# Editing a nanobody against a Leuconostoc capsid protein

The target is a capsid protein from Leuconostoc, or possibly one domain of it.

Target sequence: MLDNPDESFLIHQIEVSKSELNDYDTQVYLESETIANVRVDEREVYSGSGSQRQNVANATIYIYAFNQPGRVIDDTWLDAKVTFHGKAYLVKSINTYSQVGVDETYSWELGVI

The site combines strands, loops and a short helix, and the binder is a 116-residue nanobody.

Starting sequence: EVKLVESGGGLVQPGGSLRLSCAASGSIFNFNIMGWYRQTPGKQRDLVADIDLNGRTYYGDSVKGRFTISRDNTKNTVYLQMNSLKPEDTAVYYCYGLSKNGVQYWGQGTQVTVSS

This is the structural model for those sequences.
Amino acid sequence: MLDNPDESFLIHQIEVSKSELNDYDTQVYLESETIANVRVDEREVYSGSGSQRQNVANATIYIYAFNQPGRVIDDTWLDAKVTFHGKAYLVKSINTYSQVGVDETYSWELGVI
Amino acid sequence: EVKLVESGGGLVQPGGSLRLSCAASGSIFNFNIMGWYRQTPGKQRDLVADIDLNGRTYYGDSVKGRFTISRDNTKNTVYLQMNSLKPEDTAVYYCYGLSKNGVQYWGQGTQVTVSS
Repeated sequence: MLDNPDESFLIHQIEVSKSELNDYDTQVYLESETIANVRVDEREVYSGSGSQRQNVANATIYIYAFNQPGRVIDDTWLDAKVTFHGKAYLVKSINTYSQVGVDETYSWELGVI
Repeated sequence: EVKLVESGGGLVQPGGSLRLSCAASGSIFNFNIMGWYRQTPGKQRDLVADIDLNGRTYYGDSVKGRFTISRDNTKNTVYLQMNSLKPEDTAVYYCYGLSKNGVQYWGQGTQVTVSS
């Protein structure tokens, strides 16, 4: 099994508001949830090459299942609003990583812009 | 098995310099982030500096301007040049690496002591 990260790595807190469409096909944000003990890395990420180079994230958020009991992060989190240190971001990618030796989630990586 | 091995720690006078090195060995290829934490007895580890695959750096406020982090991706090695050392920099310095899937790896630590 993969080891859990040290507590000194997981010192950040985010506010997350999931996005959905209302009865009028207008985007609305649900009530915010505070998620503590995560890591936010505010370094820009690019993908592609030459004239096709694109900014794909302005930050990466690392969330670990061991300290998030019962949490499910899936495609319903796409376009969620994330607030960190007074900045607002939108979730644009979700990578889910599995634990070793058991059929459980180890971590999620959120790419936000 | 992945191992991170630090070297370069020791005893130095205030105002002196040290250079730490940390080499990754085993089956790991490249860490997304490599860097250094430090710890004094009875306290949590504090982030000193880290550097991503593209060379972008982060420094803790207490070391900014005095410490320089660099990496050599062909050797899977990270370096920390520590200048203008102060007694407050006395700690065990731990190398760390963060893999693509968010797994954290730690070295065994190297003692840095700054004492007049």

Numbering runs sequentially along each chain, without an antibody scheme. The target offers charged residues (Arg39, Asp41, Arg43, Glu44), aromatic rings (Phe9, Tyr62, Tyr64, Tyr97, Tyr106) and an N-terminal stretch that includes Leu2, Pro5 and Asp6.

All structures and outcomes here come from computed predictions, not measurements. Each variant is built on the running best, initially the starting design.

## R56K

Binder Arg56, in CDR2, lies against target Arg43 and Glu44, with a backbone hydrogen bond to the first and a hydrogen bond to the backbone of the second. According to the prediction, R56K binds worse than the running best. No reliable pose emerges. Lysine keeps the charge, which suggests that positive charge alone is not what this position supplies.

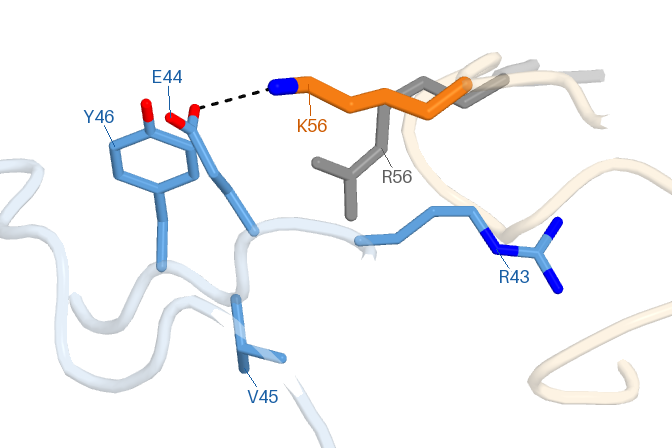
R56K near target Arg43, Glu44, Val45 and Tyr46, with the old side chain gray, the new one orange and the target blue. The close-ups each come from a single predicted structure, whose polar contacts are dashed; a bond that most other predictions lack is treated as absent in the text.

## I51W

Binder Ile51, also in CDR2, only grazes target Arg43. Per the model, binding after I51W drops far below the running best. The binder's placement becomes uncertain, perhaps because the bulky indole distorts the loop.

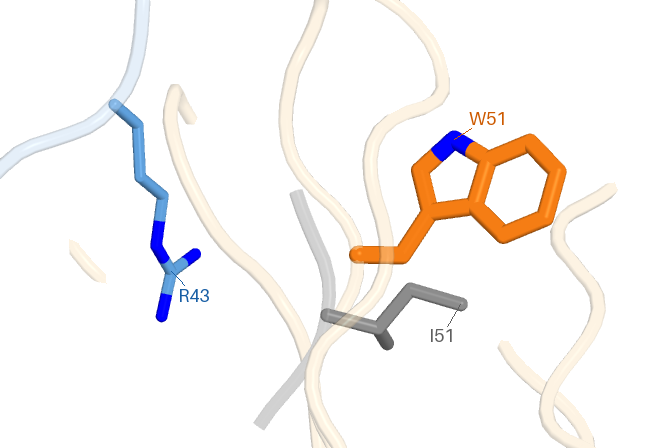
I51W beside target Arg43.

## D50W

Binder Asp50, in CDR2, forms salt bridges with target Arg39 and Arg43. Carrying D50W, the binder is predicted to underperform the running best by a wide margin. It finds no convincing pose, plausibly because a large neutral ring cannot balance two positive charges.

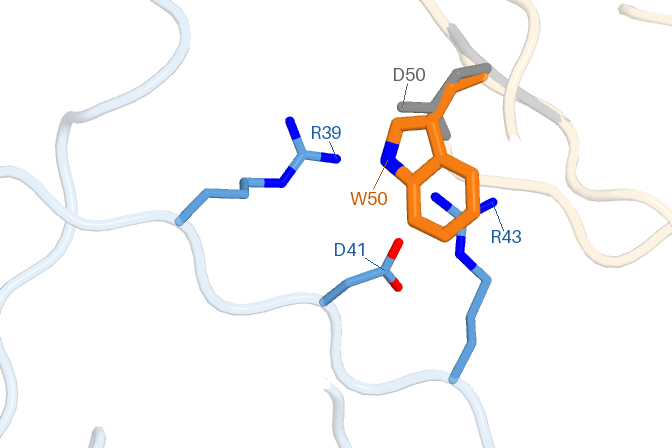
D50W, laid onto the earlier pose, with target Arg39, Asp41 and Arg43.

## Y96H/L98I/V103H

In the binder's CDR3, Tyr96 brushes target Arg39, Leu98 rests on target Phe9 and Tyr62, and Val103 meets target Leu2 and Tyr106. The prediction has Y96H/L98I/V103H binding far worse than the running best, with no dependable pose. Disturbed hydrophobic packing is a possible cause, but no single edit can be blamed.

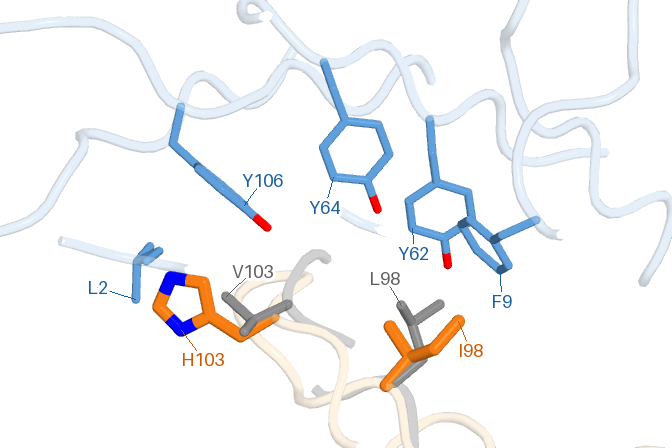
L98I and V103H, laid onto the earlier pose, with target Leu2, Phe9, Tyr62, Tyr64 and Tyr106.

## I51Y

Tyrosine replaces binder Ile51, which has marginal contact with target Arg43. Modelled binding moves sharply downward from the running best, and the pose is unresolved. Two aromatic replacements now suggest that this position lacks room for a large ring.

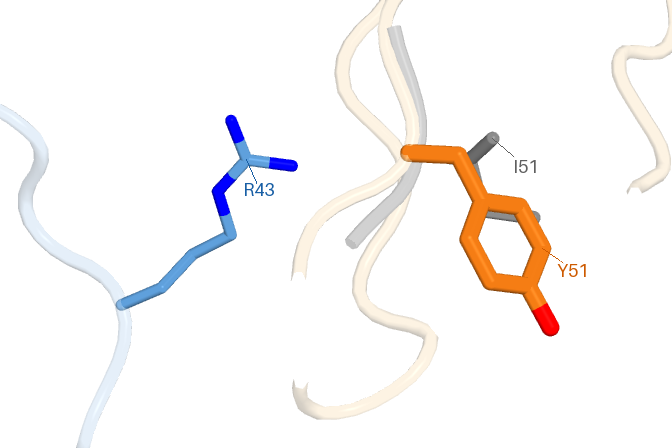
I51Y, laid onto the earlier pose, with target Arg43.

## D50G

Glycine removes the side chain of binder Asp50, the partner of target Arg39 and Arg43. This binder is expected to fall far short of the running best and cannot be placed reliably. Since both large and tiny replacements fare badly, the missing carboxylate is the likely cause.

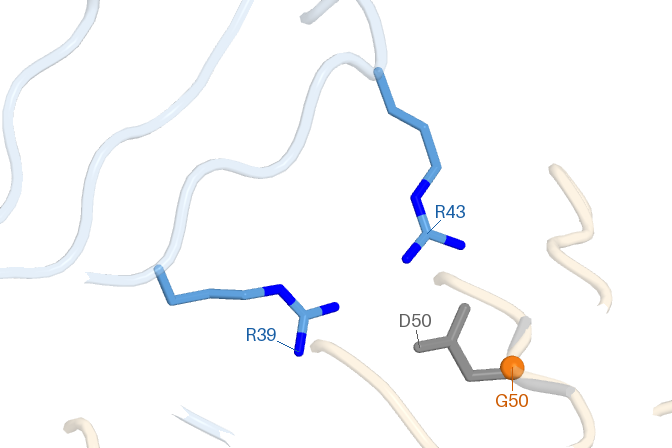
D50G, laid onto the earlier pose, with target Arg39 and Arg43.

## Y96D

Binder Tyr96, in light contact with target Arg39, becomes aspartate. According to the prediction, Y96D binds better, and it becomes the running best. Asp96 makes no steady target contact, so contacts do not explain the gain. Longer-range attraction to the target's arginines is one possibility.

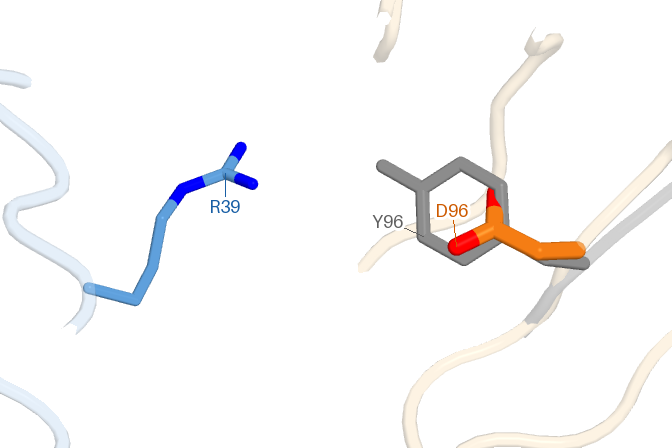
Y96D near target Arg39.

## Q104L

Binder Gln104, in CDR3, lies against target Pro5 and Phe9 and hydrogen-bonds to the backbone of target Asp6. Per the model, binding after Q104L falls steeply from the running best. No trustworthy pose remains. Leucine is similar in size but lacks the amide, which points to the hydrogen bond.

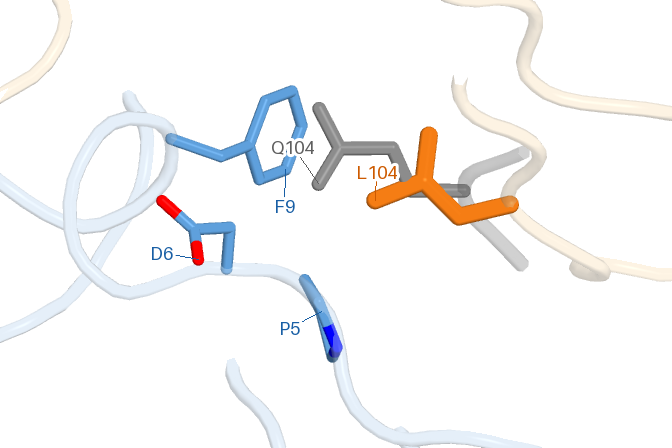
Q104L, laid onto the earlier pose, with target Pro5, Asp6 and Phe9.

## Q104F

Phenylalanine now replaces binder Gln104 beside target Pro5, Asp6 and Phe9. The variant greatly underperforms the running best in predicted binding, and its placement is uncertain. A larger nonpolar surface apparently cannot substitute for the amide.

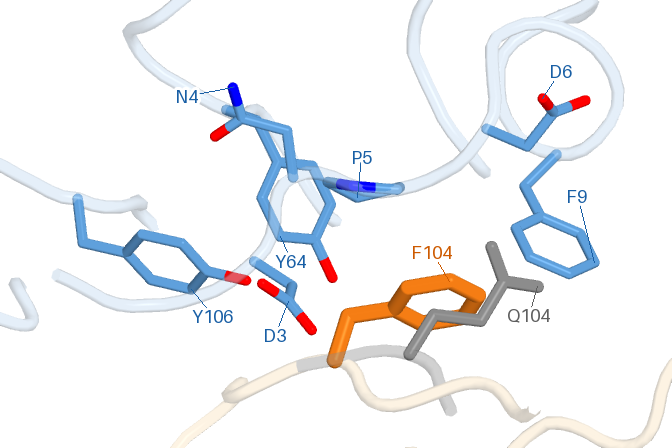
Q104F with nearby target residues, including Pro5, Asp6, Phe9, Tyr64 and Tyr106.

## G102A

Binder Gly102, in CDR3, makes a backbone hydrogen bond to target Tyr64. G102A is predicted to bind better than the running best and is carried forward with Y96D.

Ala102 keeps that bond and adds packing against target Tyr62 and Tyr64, although binder Asn101 loses its backbone hydrogen bond to target Ser107. The new methyl group probably fills a small space by the rings, outweighing that loss.

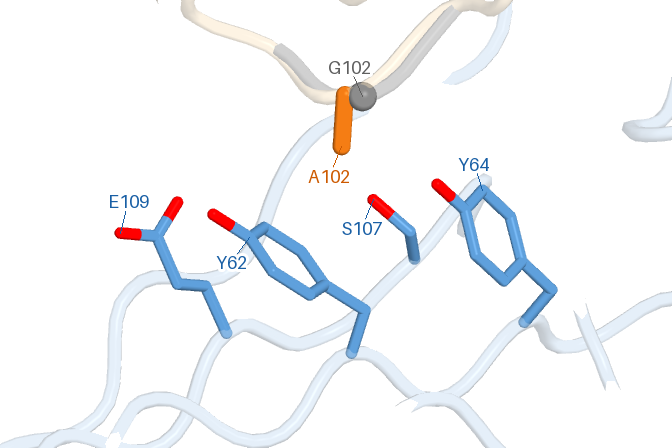
G102A with target Tyr62, Tyr64, Ser107 and Glu109.

## V103I

Binder Val103 sits against target Leu2 and Tyr106. Computed binding after V103I moves downward from the running best. Isoleucine touches the same two residues, so the contacts leave the decline unexplained. Its extra carbon may fit less comfortably.

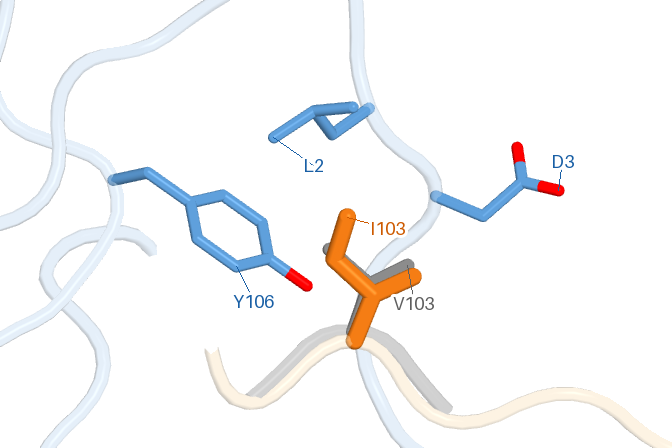
V103I with target Leu2, Asp3 and Tyr106.

## D52G/K100Y/N101S

Binder Asp52 rests against target Arg43, binder Lys100 skims target Tyr97 and Glu109, and binder Asn101 leans on that same tyrosine. With D52G/K100Y/N101S, the binder is predicted to trail the running best by far. It has no reliable pose. Removing an acid near an arginine could contribute, but the edits are not separated.

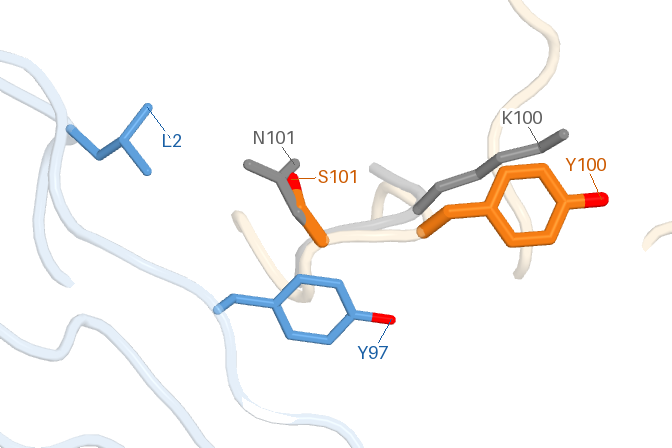
N101S and K100Y with target Leu2 and Tyr97.

## R56N/K100S/Q104L

These edits change binder Arg56 at target Arg43, binder Lys100 near target Tyr97 and Glu109, and binder Gln104 at target Pro5, Asp6 and Phe9. According to the prediction, the variant binds far worse than the running best, without a settled pose. Q104L was very costly alone and may suffice to explain this.

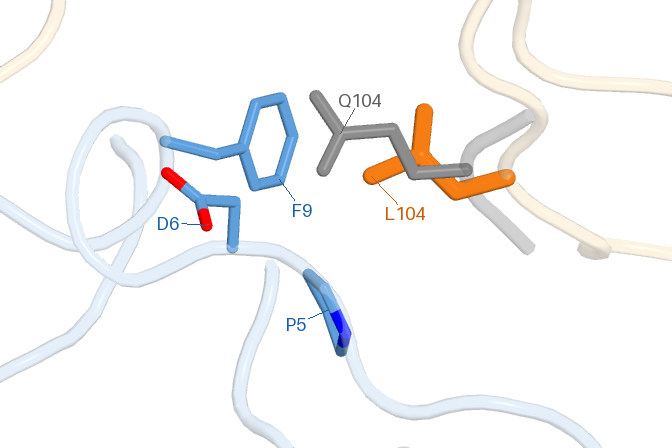
Q104L from this combination, laid onto the earlier pose, with target Pro5, Asp6 and Phe9.

## R56E/K100Y/N101Y

Binder Arg56 holds target Arg43 through packing and a backbone hydrogen bond. Binder Lys100 grazes target Tyr97 and Glu109, while binder Asn101 rests on that tyrosine. Per the model, binding after R56E/K100Y/N101Y declines from the running best. All three new residues keep these contacts, even with the charge reversed at position 56, so the cause is unclear.

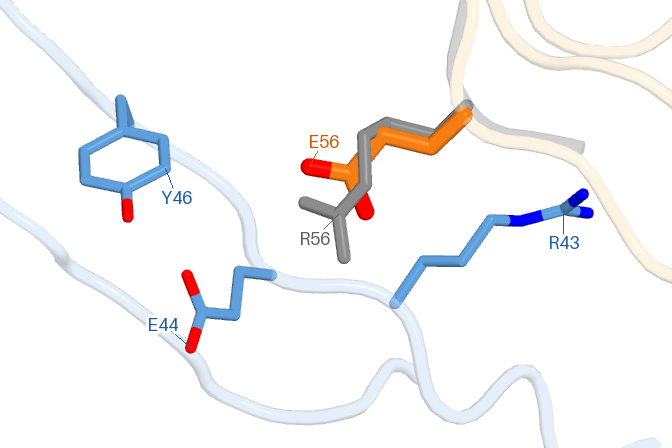
R56E with target Arg43, Glu44 and Tyr46.

## R56G/A102G/Q104S

Three binder side chains shrink: Arg56 at target Arg43, Ala102 at target Tyr62 and Tyr64, and Gln104 at target Pro5, Asp6 and Phe9. This binder is expected to underperform the running best severely, and its pose is uncertain. Undoing G102A probably contributes, and two new glycines may loosen the loops.

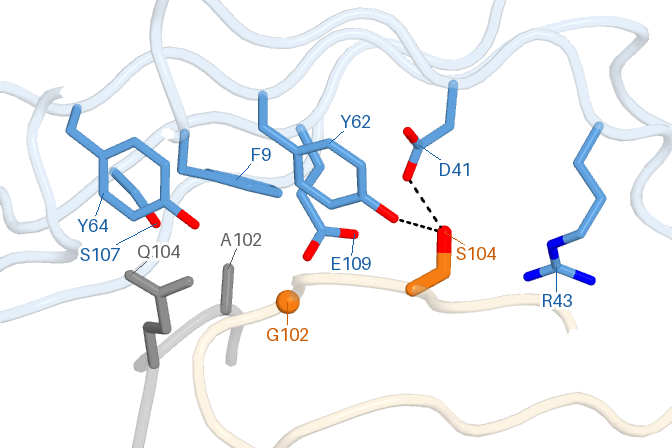
A102G and Q104S with target residues including Phe9, Tyr62 and Tyr64.

## I33L/R56N/K100S

Binder Ile33, in CDR1, lightly touches target Asp41, Arg43 and Tyr62. Binder Arg56 engages target Arg43, and binder Lys100 skims target Tyr97 and Glu109. The prediction has I33L/R56N/K100S binding better, so all three edits join Y96D/G102A in the running best.

Leu33 brushes target Phe9, Arg39, Asp41 and Arg43, while Asn56 and Ser100 preserve their predecessors' contacts. Shedding two positive charges may suit a site bearing two arginines, though no edit can be credited alone. The result also strengthens the suspicion that Q104L hurt the earlier R56N/K100S combination.

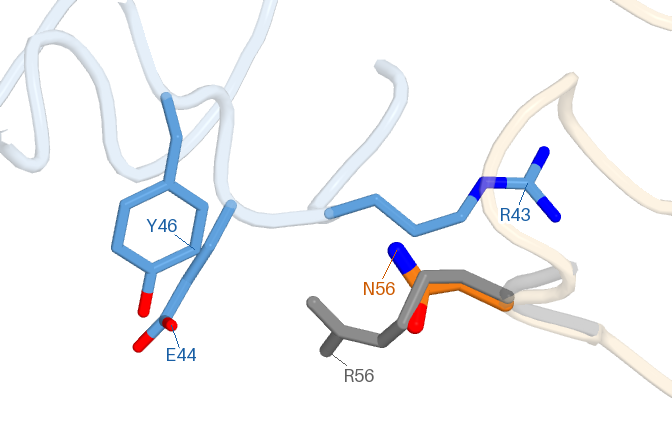
R56N with target Arg43, Glu44 and Tyr46.

## Q104L on the updated background

Binder Gln104 still contacts target Pro5 and Phe9 and bonds to the backbone of target Asp6. Modelled binding after Q104L drops far below the running best.

This time there is a pose to interpret: leucine keeps the packing but loses the hydrogen bond. Elsewhere, binder Tyr37 trades contact with target Ser8 for a hydrogen bond to target Arg39, binder Asn56 loses its backbone bond to target Arg43, and binder Ala102 stops packing against target Tyr64. The amide thus seems to help align the whole interface.

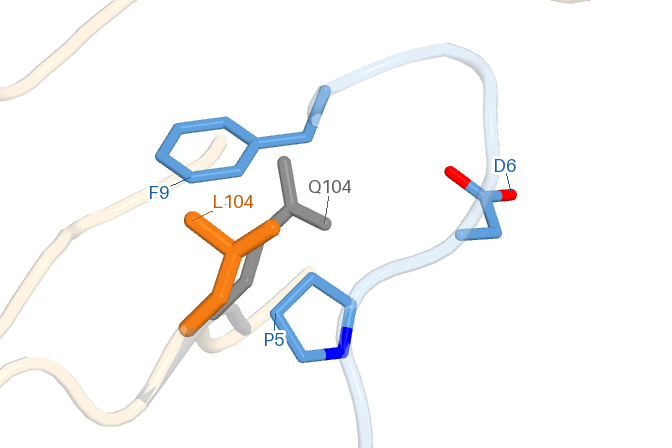
Q104L with target Pro5, Asp6 and Phe9.

## L33D/Y58K/V103T

Binder Leu33 grazes target Phe9, Arg39, Asp41 and Arg43, and binder Tyr58, in CDR2, just reaches target Arg43. Binder Val103 meets target Leu2 and Tyr106. Carrying L33D/Y58K/V103T, the binder falls far behind the running best in predicted binding and has no credible pose. Polar groups in nonpolar positions, or a lysine near an arginine, could be responsible.

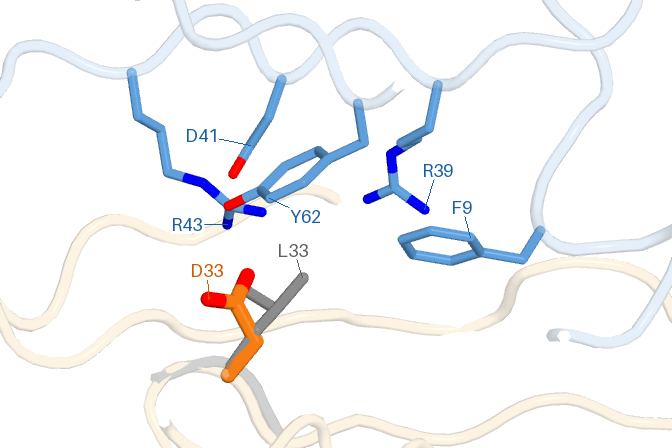
L33D, laid onto the earlier pose, with target Phe9, Arg39, Asp41, Arg43 and Tyr62.

## F29S

Binder Phe29, in CDR1, has no persistent contact with the target. According to the prediction, F29S binds about as well as the running best, which stays unchanged. Serine makes no steady contact either, consistent with a position outside the interface.

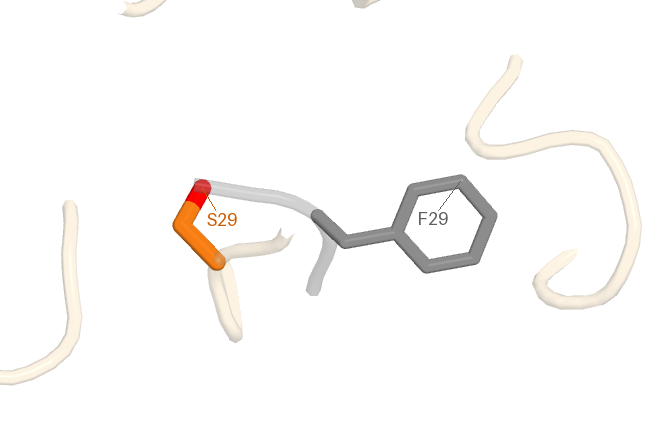
F29S, with the old binder laid onto the new pose and no target residue close enough to draw.

## The final design

The overall best carries I33L/R56N/Y96D/K100S/G102A. It is predicted to bind far better than the starting design, with moderate confidence in the modelled interface.

Final sequence: EVKLVESGGGLVQPGGSLRLSCAASGSIFNFNLMGWYRQTPGKQRDLVADIDLNGNTYYGDSVKGRFTISRDNTKNTVYLQMNSLKPEDTAVYYCDGLSSNAVQYWGQGTQVTVSS

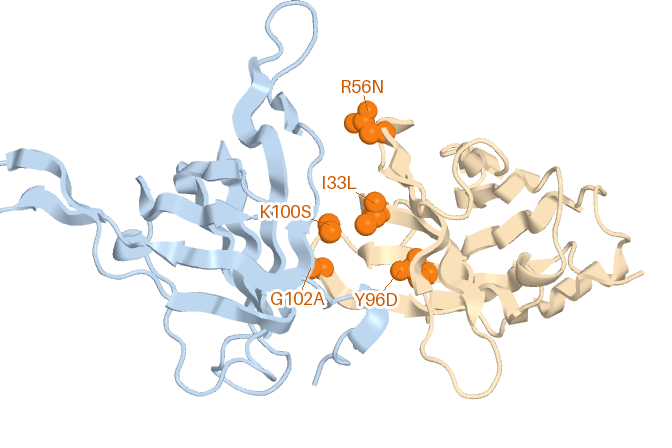
The final complex, with the target pale blue, the binder pale orange and the changed side chains as orange spheres.

## What this target wants from a binder

The predictions favor two polar anchors on the binder: Asp50, pairing with target Arg39 and Arg43, and Gln104, bonding to the backbone of target Asp6. They also favor compact nonpolar side chains in CDR3, with Ala102 against target Tyr62 and Tyr64, and Val103 against target Leu2 and Tyr106. Binder Leu98, Asn101, Tyr37 and Trp106 supply further packing, although no variant isolates their contributions.

Around this core, the predictions lean toward a less positive binder, with Asp96 and the combination of Leu33, Asn56 and Ser100. Binder position 56 can keep its backbone bond to target Arg43 with several different side chains.

The binder edits to avoid, on this computed evidence, are removing the acid at 50, putting a hydrophobic residue at 104, placing large rings at 51, using lysine at 56 and enlarging Val103 to isoleucine.